# Fitting a nanobody loop to a PemK/MazF toxin

A protein surface built largely of strands poses a double problem: its backbone groups need hydrogen-bond partners at exact spacings, while its nonpolar side chains need covering. The target here was such a protein, a PemK/MazF family toxin from a type II toxin-antitoxin system of an unclassified Rickettsia. Every structure and outcome below was computed, and none was measured.

Target sequence: MQKTRPAVVLSPYKYNLKSGLALFAPITSQIKNYPFEVIIDFQQIKGAVLCDQIRSMDFKVRKANKILTLNKILINEIIYKLKLLL

Starting nanobody: QVQLQESGGGLVQAGGSLRLSCAASGNIDSVYLAGWYRQAPGKERELVASILDPGNTDYADSVKGRFTISRDNAKNTVYLQMNSLKPEDTAVYYCAANLIPDSGLYILWGGNFDYWGQGTQVTVSS

Predicted complex (target, then binder):
């Protein structure tokens, strides 16, 4: 039984196409103002991107439904916070 | 963005055959998953068949052995061959598809399709 979860896909189309994987950061509605959160507030989704919880998924086995394209500034902020831990 | 257009529906006698086509057009990324749904009057929409690639198909029990889903990646088109049609196959048939993910905001594990056609009527008379 699958449970839906909002997320930001961070990996680009070319990687996803070639690998069959997508790298994503999950979104939580429980905002804690933790340093590795990026707050998002869109009409469809509100919460915090957990930049330190990057995961991969096999999108051919699991369905991922697009909500919207994020601007590059927001994507880069998420990546920047992740990079602080690497 | 992708647009899906079904064709090939119509009226057919029980025992007959139809082939539905679903052409994808517009701003095309690769379709990785496609499917056919149907909805009969007063019933919920149900998955009929889905395809990732020619050897990776799935069918509703009610259509196994009678329906075949296939795809032509060069034409970005998905087909549903429907044989041995029965009156209970009467429904509006919808094409649906998902595209290779790109960066952005998604719902994971939703079980849904992002892109849908307008539907084509199939009516099977007894």
């Amino acid at each position: 039984m699958q449970k839906t979860r909002p997320a930001v896909v961070l990996s680009p189309y070319k990687y996803n196409l070639k690998s069959g994987l997508a790298l994503f950061a999950p979104i939580t509605s429980q905002i804690k103002n933790y340093p590795f959160e990026v707050i998002i507030d869109f009409q469809q989704i509100k919460g915090a991107v957990l930049c330190d919880q990057i995961r991969s998924m096999d999108f051919k086995v699991r369905k991922a439904n697009k909500i919207l394209t994020l601007n590059k500034i927001l994507i880069n902020e998420i990546i920047y916070k992740l990079k602080l831990l690497l | 963005q992708v647009q899906l257009q079904e064709s090939g529906g119509g009226l057919v006698q029980a025992g007959g055959s139809l082939r539905l086509s679903c052409a994808a057009s517009g701003n095309i990324d690769s379709v990785y998953l496609a499917g056919w749904y149907r909805q009969a009057p007063g019933k919920e929409r149900e998955l009929v068949a889905s395809i990732l690639d020619p050897g990776n198909t799935d069918y509703a029990d009610s259509v196994k052995g009678r329906f075949t889903i296939s795809r032509d990646n060069a034409k970005n088109t998905v087909y549903l061959q429907m044989n041995s049609l029965k009156p209970e196959d009467t429904a509006v048939y919808y094409c649906a598809a998902n595209l290779i993910p790109d960066s952005g905001l998604y719902i994971l594990w939703g079980g849904n399709f992002d892109y849908w056609g307008q539907g084509t009527q199939v009516t099977v008379s007894s």

Numbering runs sequentially along each chain, with no antibody scheme. Edited residues always belong to the binder, and their contact partners to the target. Each candidate was built from, and compared with, the current lead, the best design up to that point.

## CDR3 along the target's strands

The first candidate combined Leu105Tyr and Gly110Ser. Leu105 lay among the target's Ile45, Ile67, Leu68 and Leu70, pairing its backbone with Ile67 and Leu68, while Gly110 grazed Thr4, Lys63 and Asn65. Per the model, binding moved sharply downward. The complex could not be placed reliably, perhaps because a polar-tipped ring suited that aliphatic pocket poorly.

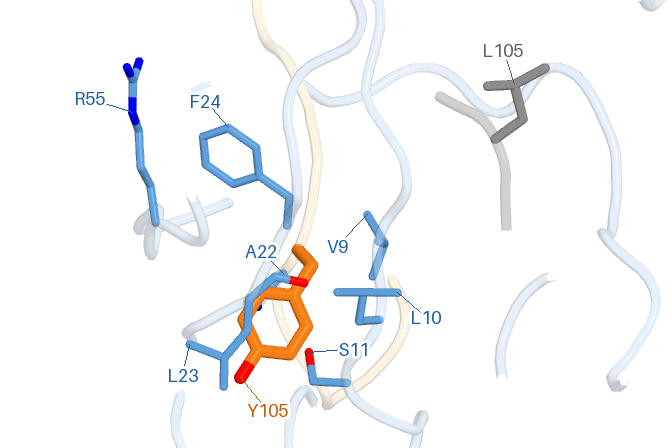
Leu105Tyr overlaid on the lead's pose near the target's Val9, Leu10 and Phe24, with the old side chain gray, the new one orange and target residues blue. Here and below, any dashes link polar atoms that lie close in one sampled model; the text counts only contacts that most of the models share.

Next came Asn98Tyr with Asp114Leu. Asn98 only brushed the target's Lys63 and Asn65, whereas Asp114 hydrogen-bonded to Asn65 and the Lys66 backbone. The pair likely disfavored complex formation strongly. No dependable arrangement emerged, but leucine's side chain could not have supplied those hydrogen bonds.

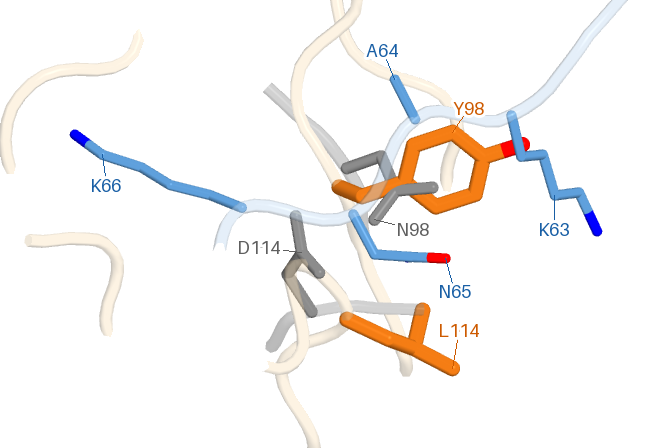
Asn98Tyr and Asp114Leu overlaid on the lead's pose beside the target's Lys63, Asn65 and Lys66.

Ile107Thr was paired with Asn112Phe. Ile107 covered the target's Thr4, Pro6 and Ile67, and both old residues bonded to Asn65 through their backbones. This variant gave a large predicted affinity loss. Its placement was uncertain, though threonine plausibly offered too little nonpolar cover.

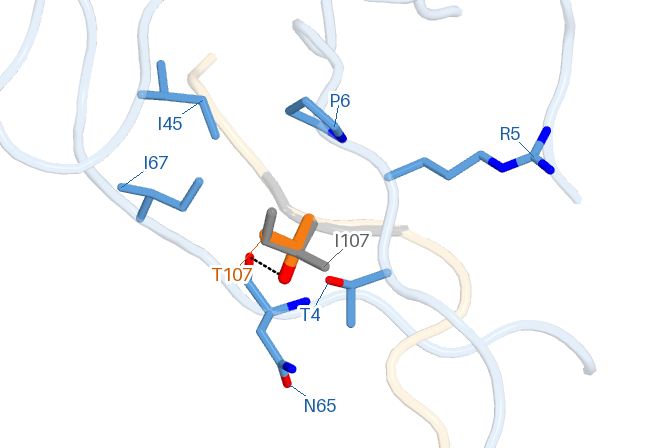
Ile107Thr near the target's Thr4, Pro6 and Ile67.

Ile100Phe and Ser103Pro followed. Ile100 nestled against the target's Tyr13, Asn16, Leu17 and Phe59, and Ser103 skimmed Val9, Leu10, Ser11 and Ile75. Modelled with the target, the variant was seemingly a much weaker binder. With no trustworthy structure, crowding by the ring and stiffening by proline both remained possible causes.

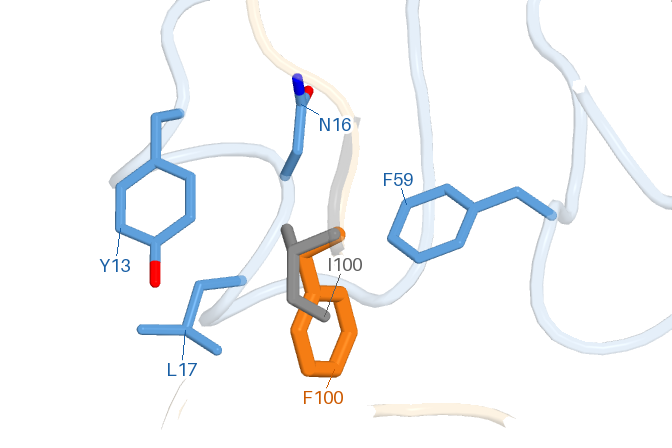
Ile100Phe among the target's Tyr13, Asn16, Leu17 and Phe59.

Another candidate joined Tyr106Phe to Gly110Arg. Tyr106 paired its backbone with the target's Ala7 and rested against Val9 and Ala64 through Lys66, while Gly110 made only glancing contact. Should these edits be made, recognition would be expected to deteriorate severely. The model settled on no clear pose, and a large cation may have been unwelcome near Lys63.

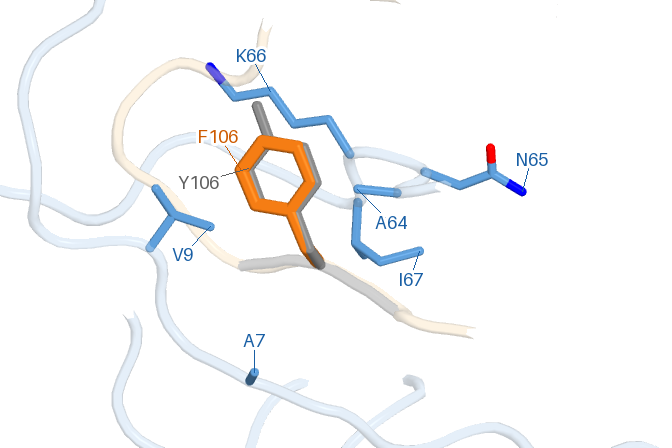
Tyr106Phe near the target's Ala7, Val9, Asn65 and Lys66.

Tyr106Phe was then tried with Leu108Met. Leu108 bonded to the target's Arg5 backbone and touched Ala7, Phe24 and Met57. In the model, the change seemed to hurt. Both new residues kept the old contacts, and although the binder's Leu33 left Lys63, the contacts did not really explain the decline.

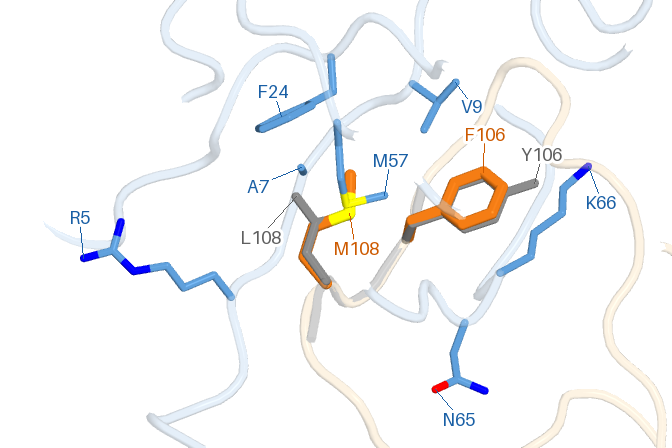
Tyr106Phe and Leu108Met near the target's Ala7, Val9, Phe24 and Met57.

## CDR2 and the flanks of CDR3

Leu52Tyr and Pro101Arg were applied to the still unchanged starting design. Leu52 leaned on the target's Lys60, while Pro101 touched Phe59 and made a backbone hydrogen bond to Asn16. Computed binding fell steeply. The geometry was unresolved, but trading a compact ring for a flexible cation may have loosened the loop.

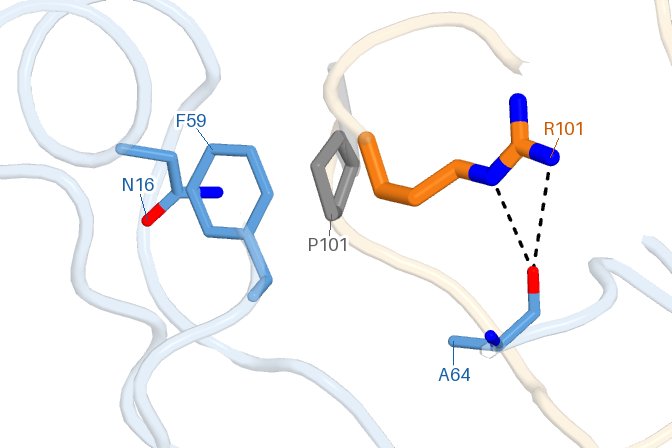
Pro101Arg near the target's Asn16, Phe59 and Ala64.

Leu52Ile came with Asp114Glu, altering the residue against the target's Lys60 and the acid bonded to Asn65 and the Lys66 backbone. These edits likely favored complex formation, and the candidate became the current lead. Ile52 stayed on Lys60. Glu114 gave up the Asn65 hydrogen bond but kept the other and lay against both residues, so its extra reach may have helped. The binder's Tyr32 also gained a bond to the target's Ala64 backbone. Neither edit could be credited alone.

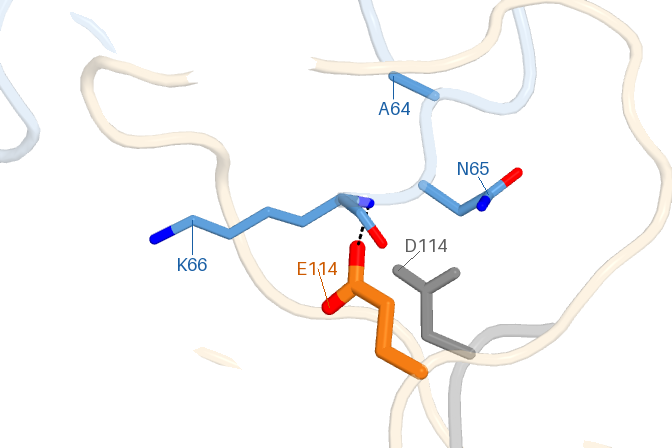
Asp114Glu beside the target's Ala64, Asn65 and Lys66.

## The middle of CDR3

On this lead, Tyr106Phe was combined with Leu108Asn. Tyr106 still lay by the target's Val9, and Leu108 touched Ala7, Phe24, Met57, Arg62 and Ala64. The result was a large predicted affinity loss. The loop slipped by one residue: Phe106 entered the Ile45 and Ile67 pocket previously held by the binder's Leu105, and Asn108 moved to Thr4 and Ile67. A polar amide was probably a poor substitute for leucine on either nonpolar patch.

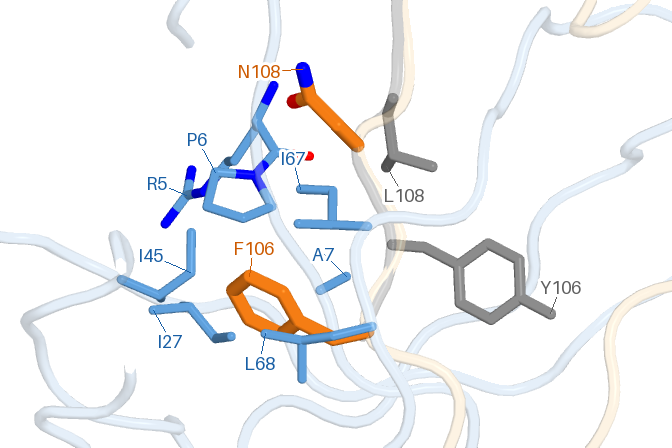
Tyr106Phe and Leu108Asn near the target's Pro6, Ile27, Ile45 and Ile67.

Ser30Arg and Tyr106Met came next. Ser30, in CDR1, touched the target's Tyr13, and Tyr106 spanned Val9 and Ala64 through Lys66. The modelled variant was seemingly a stronger binder, and both edits were carried forward in the current lead. Arg30 hardly met Tyr13. Met106 took over the pocket from the binder's Leu105, contacting Ile27, Phe42, Ile45, Ile67 and Leu68 and pairing its backbone with the last two.

The loop had again changed register, meaning which binder residue faced which target residue. The binder's Ser103 now paired with Ser11, and its Asn98 bonded to the Ala64 backbone. Flexible methionine plausibly fitted the pocket well, although its effect was not separated from that of Arg30.

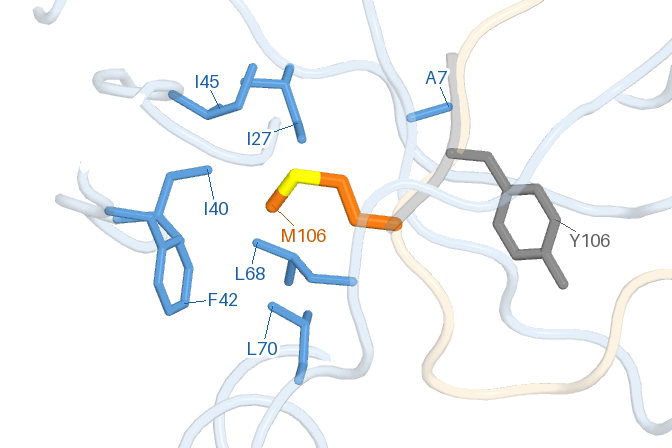
Tyr106Met near the target's Ile27, Phe42, Ile45 and Leu68.

## CDR1 and the approach to the target's Tyr13

Asp29Phe accompanied Pro101Leu. Asp29 grazed the target's Tyr13, while Pro101 touched Val9 and Phe59 and bonded to Asn16. With these edits, recognition was expected to deteriorate badly. Phe29 found no lasting partner, Leu101 lost Val9, and the binder's Tyr32 lost its Ala64 bond. Proline's rigidity may have been holding the neighboring contacts in place.

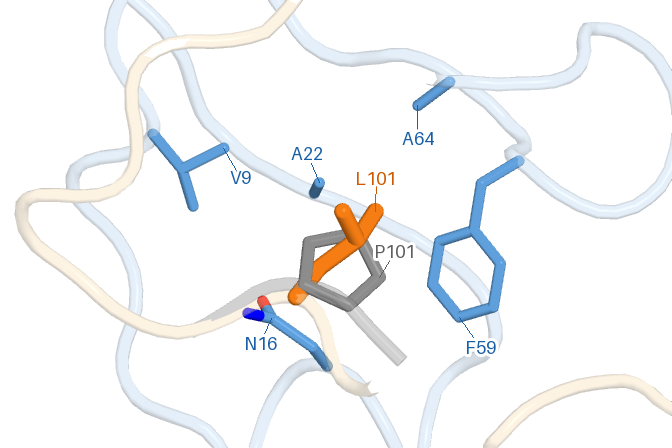
Pro101Leu near the target's Val9, Asn16 and Phe59.

Asp29Glu was tried with Ser103Thr, where serine touched the target's Leu10 and paired with Ser11. The change seemed to hurt modelled binding greatly. Glu29 made no steady contact, and Thr103 added hydrogen bonds to the Leu10 and Ser11 backbones. However, the binder's Tyr32 lost its bond to Ala64 and its Gly110 lost one to Arg62, suggesting that local gains came at a cost elsewhere.

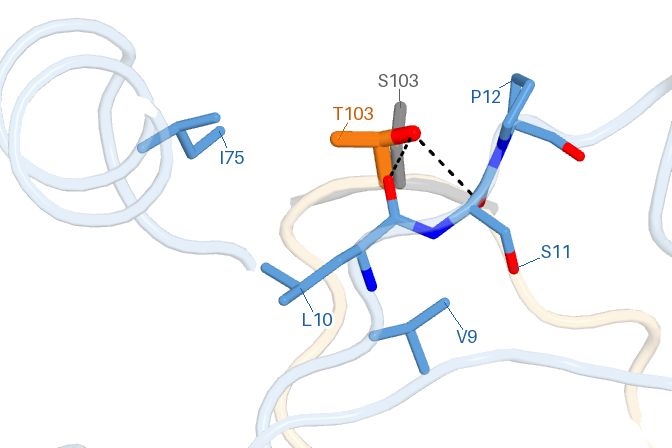
Ser103Thr beside the target's Leu10, Ser11 and Pro12.

Pro101Ser and Leu108Pro removed one proline, beside the target's Val9 and Phe59, and introduced another. Leu108 now covered Pro6 and Ile67 and paired its backbone with Asn65. Per the model, binding dropped far below the current lead. No credible pose was found. Proline lacks a backbone NH, so it may have broken that pairing.

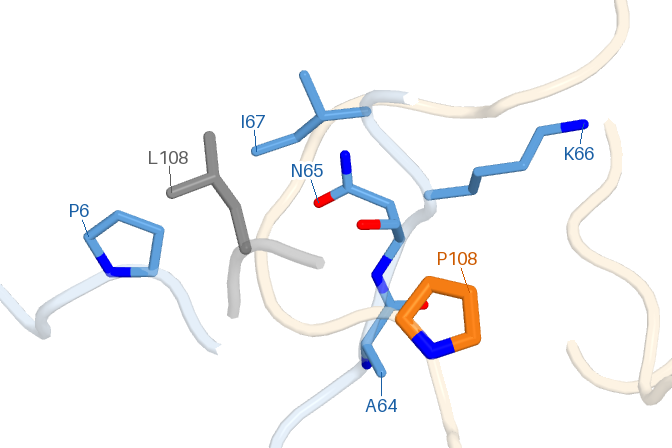
Leu108Pro overlaid on the lead's pose near the target's Pro6, Asn65 and Ile67.

Ile100Tyr and Ser103Glu enlarged the residues against the target's Tyr13 helix and Leu10, respectively. They likely disfavored complex formation heavily. Tyr100 kept Tyr13, Leu17 and Phe59 but lost Asn16, while Glu103 reached Ile75. The Ala64 bond from the binder's Tyr32 vanished too. Setting a charge against nonpolar residues may have been costly.

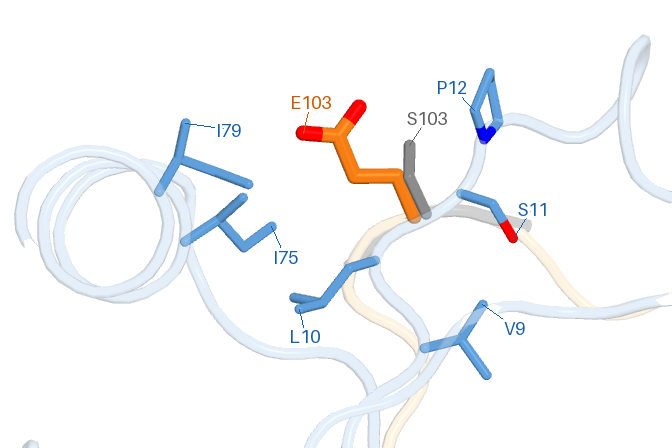
Ser103Glu near the target's Leu10, Ser11 and Ile75.

Tyr32Ser was joined to Ser103Tyr. Tyr32 lay against the target's Phe59, Lys60 and Lys63 and bonded to Ala64, while Ser103 sat at Leu10 and Ser11. A large affinity loss was predicted. Ser32 had no persistent contact, and Tyr103's new reach to Ile75 and Ile79 apparently could not compensate.

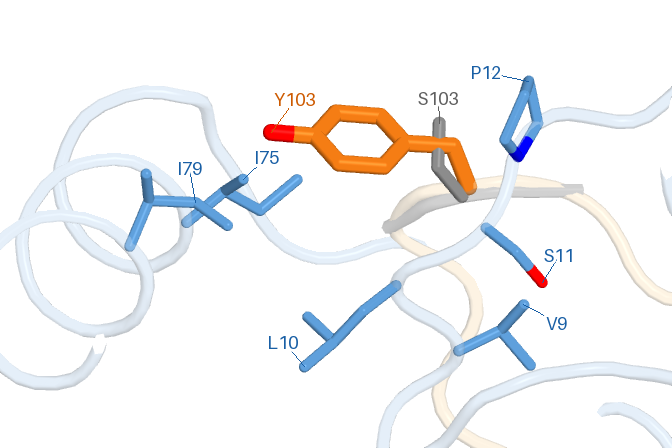
Ser103Tyr near the target's Leu10, Ile75 and Ile79.

## CDR3 from position 101 to 109

Ser103Asp came with Ile107Val. Ser103 paired with the target's Ser11, and Ile107 paired with Ala7 while touching Val9 and Asn65. In the model, this variant was seemingly a far weaker binder. Its pose was unreliable, leaving the charge near Leu10 and the reduced nonpolar cover as possible causes.

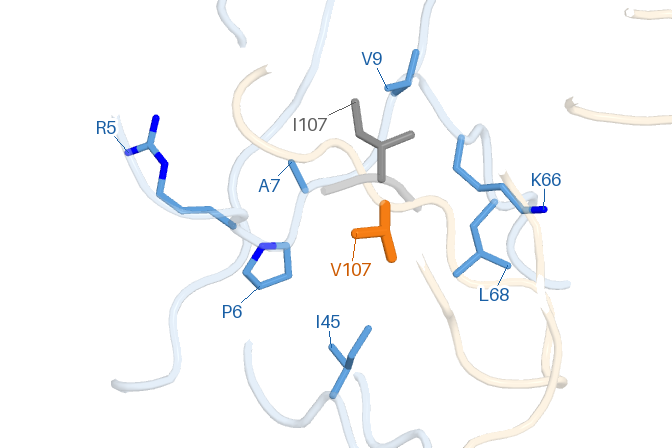
Ile107Val near the target's Ala7, Val9 and Lys66.

Pro101Trp and Met106Val changed the proline by the target's Phe59 and the methionine in the Ile45 pocket. Recognition was predicted to deteriorate markedly. Trp101 added Ala22 and Ala64, while Val106 stayed in the pocket, gaining Val8 and Leu70 but losing Phe42. The binder's Tyr32 and Asn98 both lost their Ala64 bonds, possibly displaced by the indole.

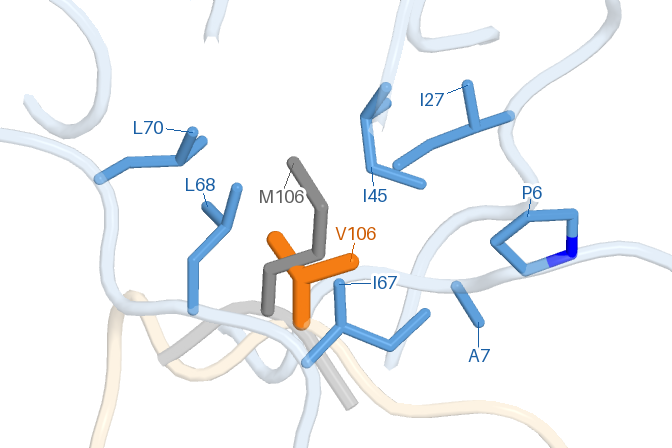
Met106Val among the target's Ile27, Ile45, Ile67 and Leu68.

Met106Tyr was paired with Trp109Ser. Met106 occupied the pocket, and Trp109 covered the target's Phe24, Met57, Phe59, Arg62 and Ala64. The change seemed to hurt computed binding severely. The loop slid back: Tyr106 returned to Val9, the binder's Leu105 regained Ile45, and Ser109 made only a backbone bond to Lys63. Losing both large nonpolar contacts probably undid the shifted register.

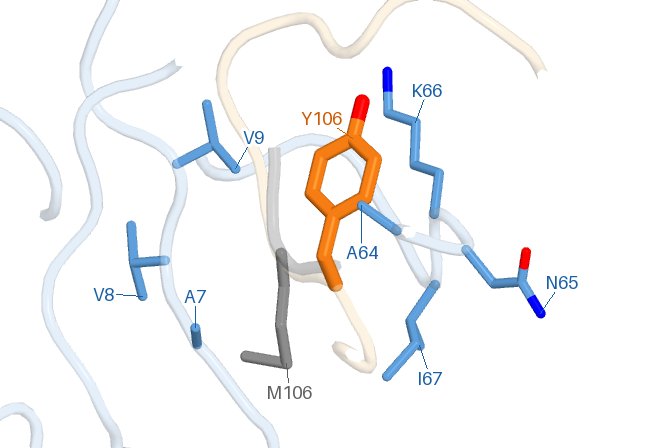
Met106Tyr near the target's Ala7, Val9, Asn65 and Lys66.

Asp102Tyr was combined with Ser103Gln. Asp102 touched the target's Tyr13 and bonded to its backbone, next to Ser103's contacts with Leu10 and Ser11. Per the model, binding moved steeply downward. Tyr102 traded that bond for bonds to Lys66 and Thr69, and Gln103 added one to the Leu10 backbone and reached Ile75. These gains apparently did not offset the loss at Tyr13 and that of the Ala64 bond from the binder's Tyr32.

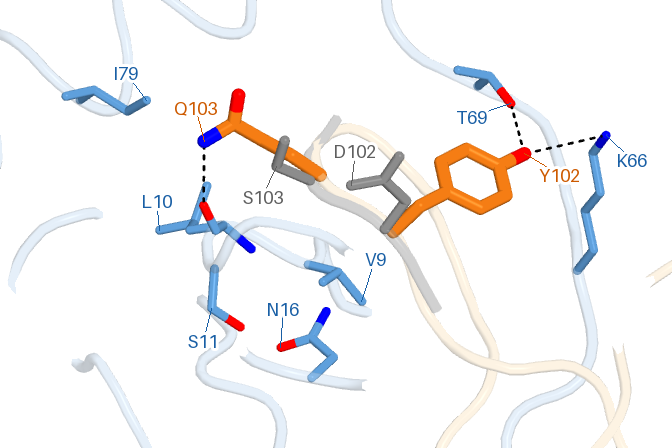
Asp102Tyr and Ser103Gln near the target's Leu10, Ser11, Lys66 and Thr69.

## The interface as a whole

The best design carried Ser30Arg, Leu52Ile, Tyr106Met and Asp114Glu. It was predicted to bind far better than the starting nanobody, with a confidently modelled interface.

Final sequence: QVQLQESGGGLVQAGGSLRLSCAASGNIDRVYLAGWYRQAPGKERELVASIIDPGNTDYADSVKGRFTISRDNAKNTVYLQMNSLKPEDTAVYYCAANLIPDSGLMILWGGNFEYWGQGTQVTVSS

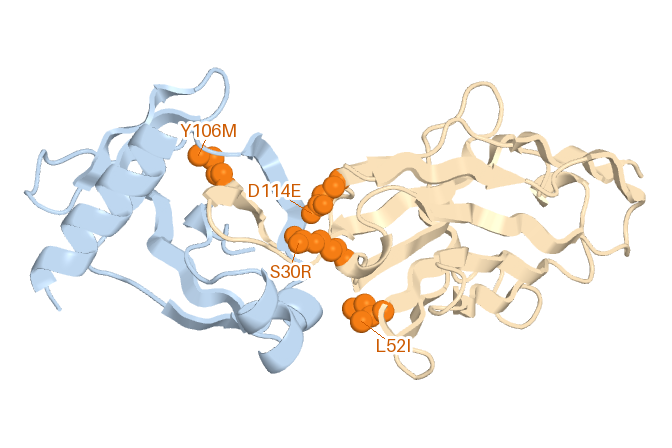
The whole final complex, with the target pale blue, the binder pale orange and side chains that differ from the start as orange spheres.

The predictions favored a CDR3 that paired its backbone with the target's strands, from binder position 103 through 111. Nonpolar side chains anchored it: flexible Met106 in the target's Ile27, Phe42 and Ile45 pocket, Ile107 by Val9, Leu108 by Pro6 and Ile67, and bulky Trp109 over Phe24, Met57 and Phe59.

Around that core, they favored compact Ile100 and rigid Pro101 near the target's Asn16 and Phe59, small Ser103 by Leu10, and aliphatic Ile52 on Lys60. Acids at binder positions 102 and 114 bonded to the target's backbone, as did the binder's Tyr32, whose link to Ala64 disappeared in many designs predicted to be weaker.

The predictions argued against proline within the paired stretch, small polar replacements for the anchors, and extra bulk or charge at positions 100, 101 and 103, even where it added contacts. Because every edit was tested with a partner, these preferences remain inferences from pairs.